The site on this target, a Phage-Barnase-EndoU-ColicinE5/D-RelE like nuclease 2 domain-containing protein, posed a problem of mixed chemistry. A leucine and an isoleucine formed a small greasy patch on a helical surface otherwise rich in acidic side chains, so a binder had to cover the hydrocarbon without stranding the nearby carboxylates. All the structures and binding outcomes described here were computed by a model, and none was measured at the bench.

Target sequence: METVRSKNDVQIRLPDERWLHIIESHTEMAGLYSDVLETVEDPDAIYEAESGELLATKEVQSDKYLVVVYKEVSREGGFVITAFLTRRSKQLERRSKIWARQR

Starting design, a 78-residue minibinder: NMSYEEIKRAFKANVREWRRQMAVNRRRIAAETGGPIPPGTEEIPFSLYPPDLQRLKERVFRLYDMLFRAYAERARQQ

Modelled complex:
């Protein structure tokens, strides 16, 4: 099981069972395990969902974004819920952006 | 010689079965220890898997590796 620290300095877990479930739903994510963790650690932007989940985003190719949905359960830790690739960011822009890389 | 679609179908089916058996295994662990059912967000030590579940997890990871390699090959051809 691998972990990274979020921008709020919360340790975010990604257990094997969760990762394989993500791949079951999004088979295009196979091979992107490290990219998922790196996106939580070093995103381009973070959005907040209505229920309090966080969406770390990073552009991985022109107009192609890796989106990682995670939850900070407490100061002691959180976990990745799901991840996917998207070419359309309009749905993300409807959400509250709570952090963005300068530049 | 499995096609990409056959690998994907097999992977999905085996992950579903593995997750079902993991839920059964969590309830078994709780019954044996007298404690709460371990949540799905925590790792279960491999030593606490029954032998059939160990083999199933190993098969799932083999299919995962095949899926990853097949996907990478398709991307290079496009």

The binder approached with two helices and the loop between them. Its Phe11, Trp18, Phe61 and Tyr64 gathered around the patch formed by target Leu20 and Ile23, while arginines on helix 1 paired with target Glu17 and Glu24. Each mutant was compared with its parent, the best design up to that point.

## Tyrosine in place of Lys12

With tyrosine in place of Lys12 on helix 1, predicted affinity was lower. The lysine had rested against target Glu24, whereas the mutant could not be placed with confidence. Removing a positive charge beside an acid may have hurt, but there was no reliable geometry to confirm it. Lysine stayed.

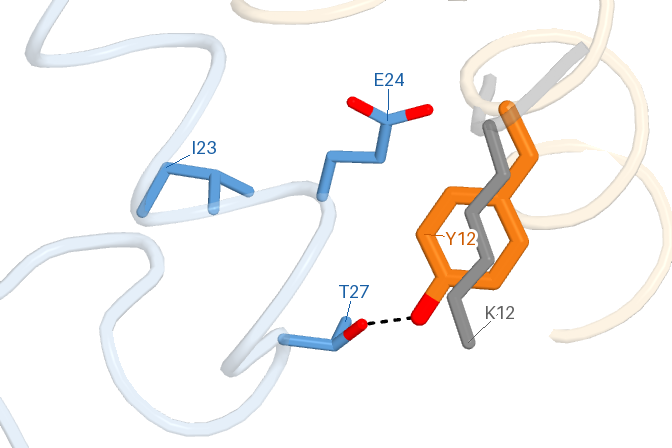
Tyrosine (orange) in place of binder Lys12 (gray), with target Ile23, Glu24 and Thr27 in blue. Only one of the repeated predictions is pictured each time, with dashes for its possible hydrogen bonds; the description keeps to bonds found in a majority of the models.

## Valine in place of Arg16

Valine in place of Arg16, one turn along, left the prediction about level. The arginine's salt bridge to target Glu24 gave way to a glancing contact, which suggested that this ion pair contributed little on balance. The parent was retained.

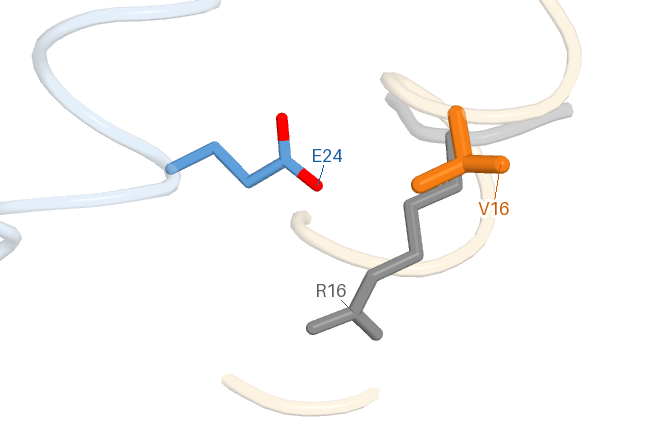
Valine in place of binder Arg16, shown with target Glu24.

## Valine in place of Phe68

The mutant with valine in place of Phe68, on helix 2, came out far ahead in the prediction. The phenyl ring had lain against target Gly31, while valine met both Ala30 and Gly31. This target loop offered mostly backbone and a methyl group, and a compact side chain probably fitted it more easily than a bulky ring. The mutant became the parent.

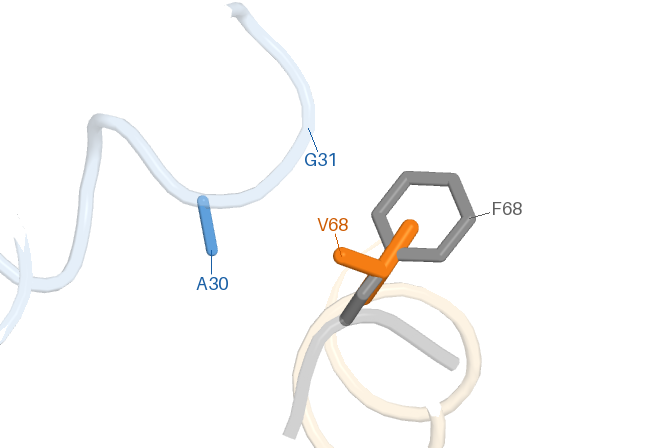
Valine in place of binder Phe68, with target Ala30 and Gly31.

## Isoleucine in place of Val15

Isoleucine in place of Val15 on helix 1 lowered predicted affinity and was dropped. Both side chains sat against target Leu20 and Glu24, but nearby binder Arg19 lost its packing with target His21 and gained a salt bridge to Glu24. The extra carbon may have crowded this part of the interface.

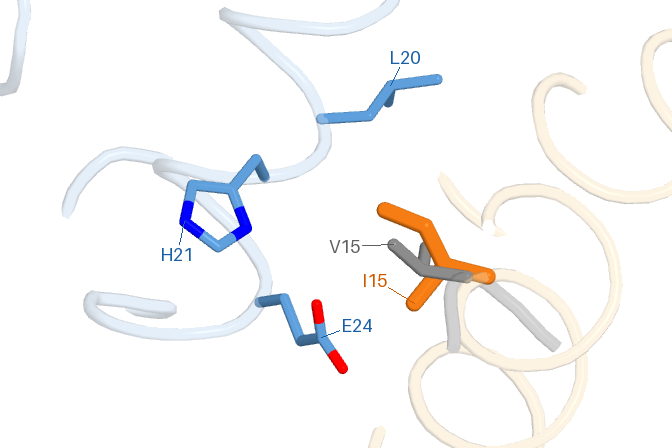
Isoleucine in place of binder Val15, with target Leu20, His21 and Glu24.

## Alanine in place of Val15

Alanine in place of Val15 made no clear difference to the prediction. It lost target Leu20 and only grazed Glu24. Binder Arg19 again bridged to target Glu24, this time without giving up His21, so that bridge alone was unlikely to explain the isoleucine result. The position seemed to tolerate shrinking better than growing, and valine remained.

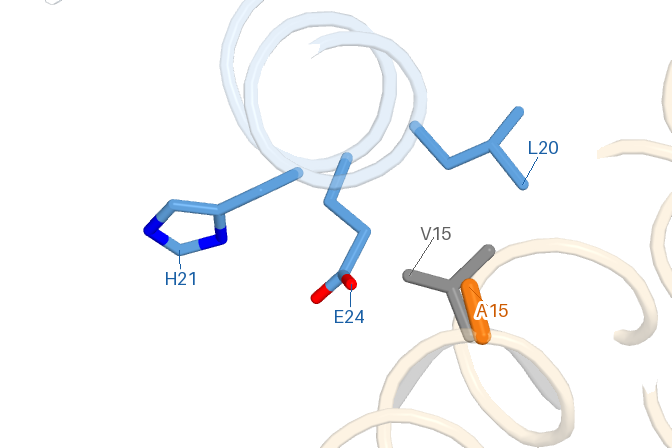
Alanine in place of binder Val15, with target Leu20, His21 and Glu24.

## Glutamate in place of Gly40

Predicted affinity was higher with glutamate in place of Gly40, in the binder's loop. Glycine had only brushed target Pro15 and Glu17. Glutamate formed a salt bridge with target Arg18, although it also came near the like charge of Glu17. Either the ion pair or the replacement of a flexible glycine could have helped. The edit joined Val68 in the parent.

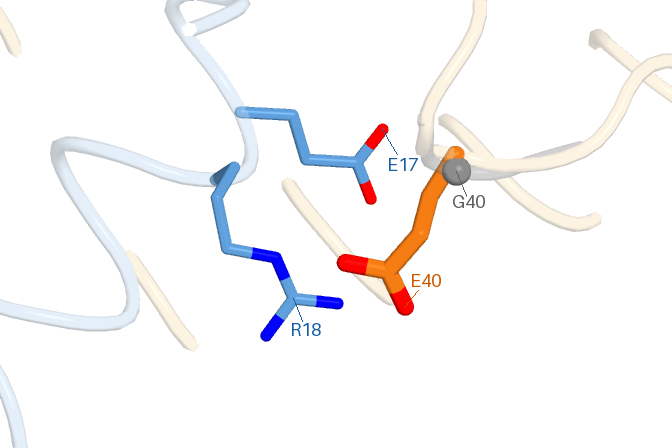
Glutamate in place of binder Gly40, with target Glu17 and Arg18.

## Tyrosine in place of Glu43

Tyrosine in place of Glu43, further along the loop, came out behind in the prediction and was discarded. The glutamate had touched target Met1 and Pro15 and hydrogen-bonded to the backbone of Asp16, despite that residue's negative charge. Tyrosine found no lasting contact, perhaps because its ring did not fit the same space.

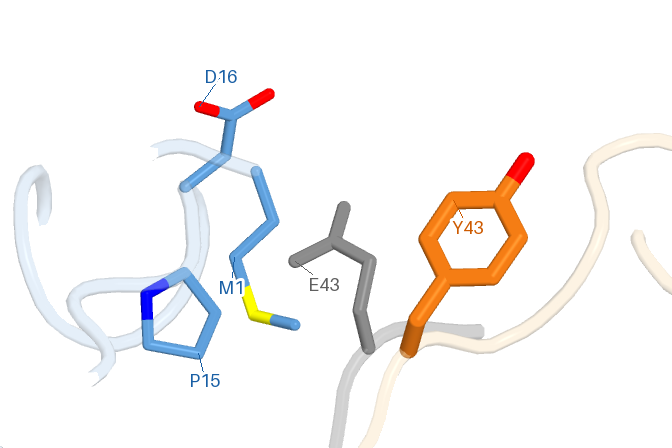
Tyrosine in place of binder Glu43, with target Met1, Pro15 and Asp16.

## Proline in place of Lys57

Proline in place of Lys57 on helix 2 gave lower predicted affinity. The lysine's salt bridge to target Asp16 vanished, and proline made no consistent contact, although binder Val60 now reached target Leu20. Proline also lacks the amide hydrogen used in a helix, so charge and backbone effects could not be separated. The parent stood.

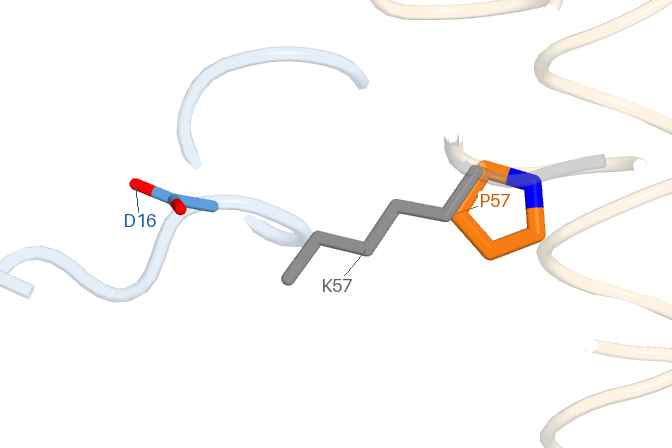
Proline in place of binder Lys57, shown with target Asp16.

## Valine in place of Glu43

With valine in place of Glu43, the mutant fell behind in the prediction and was set aside. Valine kept the contact with target Met1 but lost Pro15 and the hydrogen bond to the Asp16 backbone. Since a small uncharged residue also fared poorly, bulk alone seemed an insufficient explanation at this position.

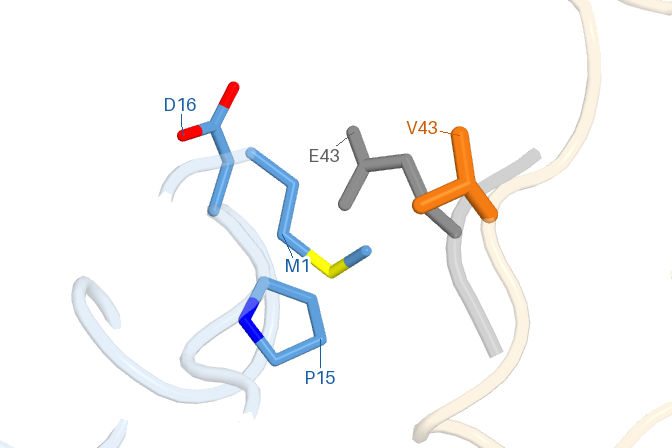
Valine in place of binder Glu43, with target Met1, Pro15 and Asp16.

## Aspartate in place of Glu43

Aspartate in place of Glu43 left predicted affinity essentially unchanged. Like valine, it held only target Met1, so the lost contacts did not account for the differing outcomes. Elsewhere, binder Tyr64 gained packing against target Trp19. The series suggested a preference for a carboxylate here, for reasons the contacts did not reveal. Glutamate was kept.

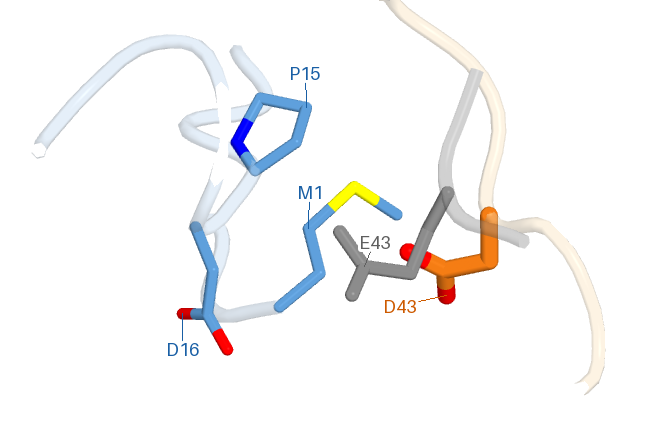
Aspartate in place of binder Glu43, with target Met1, Pro15 and Asp16.

## Isoleucine in place of Thr41

Isoleucine in place of Thr41, also in the loop, roughly tied with the parent in the prediction. Either residue leaned on Phe79 in a target strand, and binder Tyr64 again picked up packing with target Trp19. A greasier side chain apparently added little, and threonine stayed.

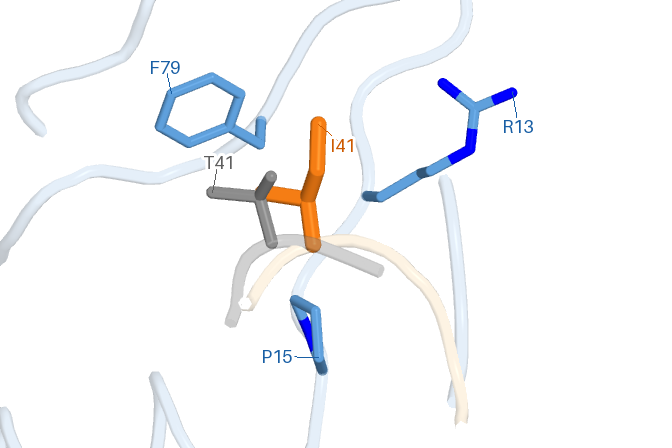
Isoleucine in place of binder Thr41, with target Arg13, Pro15 and Phe79.

## Glutamate in place of Lys57

Predicted affinity was far lower with glutamate in place of Lys57. The salt bridge to target Asp16 was lost, and the new carboxylate had no stable partner on the target. Proline had removed the same bridge at a smaller cost, so repulsion from this acidic surface plausibly added to the penalty. Lysine was retained.

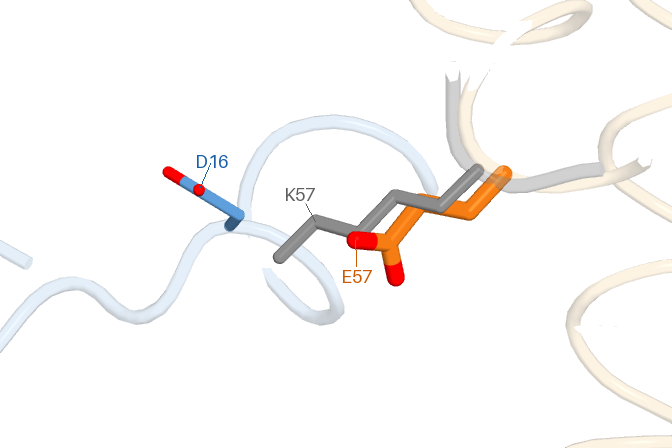
Glutamate in place of binder Lys57, shown with target Asp16.

## Valine in place of Phe11

Valine in place of Phe11 on helix 1 came out about even in the prediction. The ring had covered target Leu20 and Ile23, whereas valine scarcely reached Ile23. New contacts from binder Lys12 to target Thr27 and from binder Val60 to target Leu20 may have compensated. The edit was not carried forward.

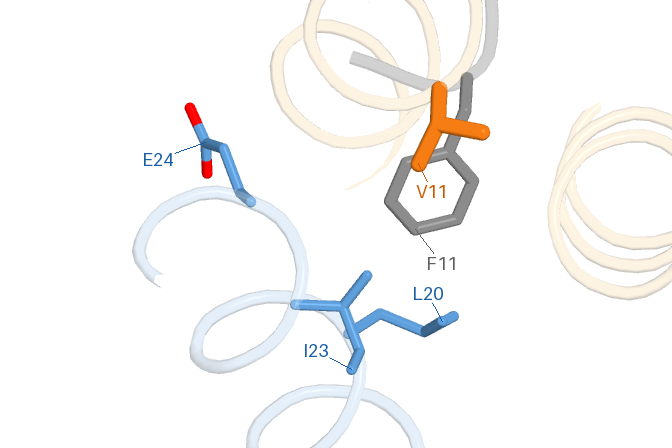
Valine in place of binder Phe11, with target Leu20, Ile23 and Glu24.

## Valine in place of Tyr71

Valine in place of Tyr71 on helix 2 raised predicted affinity. Both residues lay against target Glu28, and binder Tyr64 gained packing with target Trp19. That contact had also appeared in neutral mutants, so it was unlikely to be the whole cause. As at position 68, shedding a ring may have let the helix settle more comfortably. This mutant became the parent.

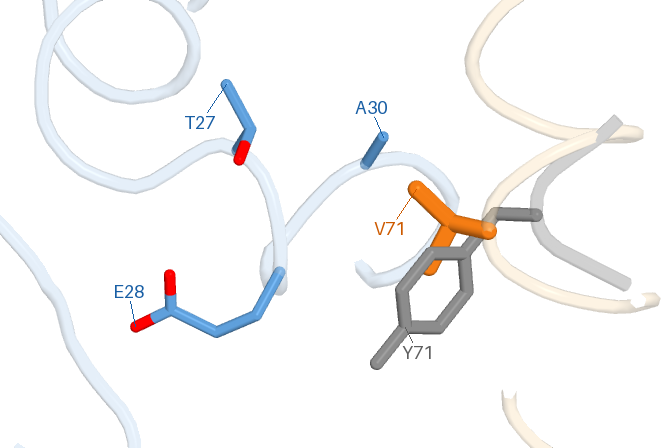
Valine in place of binder Tyr71, with target Thr27, Glu28 and Ala30.

## Threonine in place of Glu40

The prediction hardly moved with threonine in place of Glu40. Threonine only skimmed target Pro15, Glu17 and Arg18, giving up both the salt bridge and the close approach of like charges, while binder Glu43 regained its hydrogen bond to the backbone of target Asp16. The bridge therefore looked dispensable, and the earlier gain may have come partly from replacing glycine. Glutamate remained.

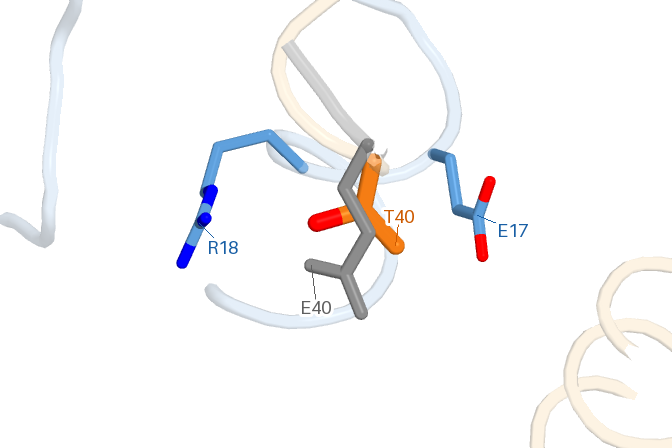
Threonine in place of binder Glu40, with target Glu17 and Arg18.

## Lysine in place of Arg19

Lysine in place of Arg19 on helix 1 gave much the same predicted affinity. Arginine had lain along target Glu17 and His21 and paired with Glu17. Lysine instead hydrogen-bonded to His21 and paired with target Glu24. At target Leu20, binder Val60 gained contact as Val15 lost it. One ion pair seemed to substitute for another, and arginine was kept.

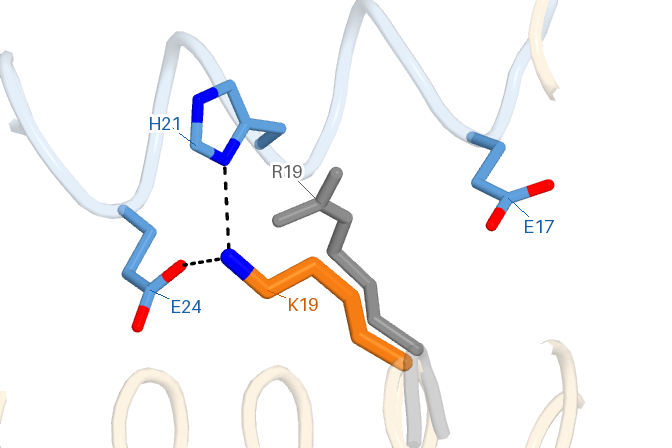
Lysine in place of binder Arg19, with target Glu17, His21 and Glu24.

## What the predictions favored

The best design of the series carried Glu40, Val68 and Val71. It came out far ahead of the start in the prediction, with a confidently modelled interface.

Its sequence: NMSYEEIKRAFKANVREWRRQMAVNRRRIAAETGGPIPPETEEIPFSLYPPDLQRLKERVFRLYDMLVRAVAERARQQ

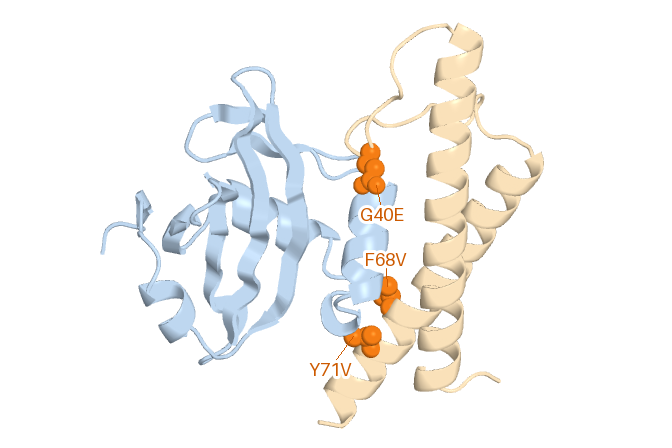
The whole final complex, with the target in pale blue, the binder in pale orange and the side chains of binder Glu40, Val68 and Val71 as orange spheres.

The predictions favored a hydrophobic centre bordered by positive charge. Binder Phe11, Val15, Trp18, Phe61 and Tyr64 covered the patch at target Leu20 and Ile23, with Tyr64 also hydrogen-bonding to target Trp19 and the backbone of Gly31. Of these, only positions 11 and 15 were varied, and each tolerated a smaller residue. Among the charges, binder Lys57 opposite target Asp16 had the strongest support. Position 19 accepted either cation, Lys12 was preferred to tyrosine, and Arg16 was replaceable.

The gains came from compact valines at binder positions 68 and 71, facing target Glu28, Ala30 and Gly31, and from glutamate rather than glycine at position 40, where threonine served about as well. Position 43 did best with an acid. The predictions argued against the original aromatic rings at 68 and 71, extra bulk at 15, tyrosine or valine at 43, proline at 57 and, most strongly, a negative charge at 57.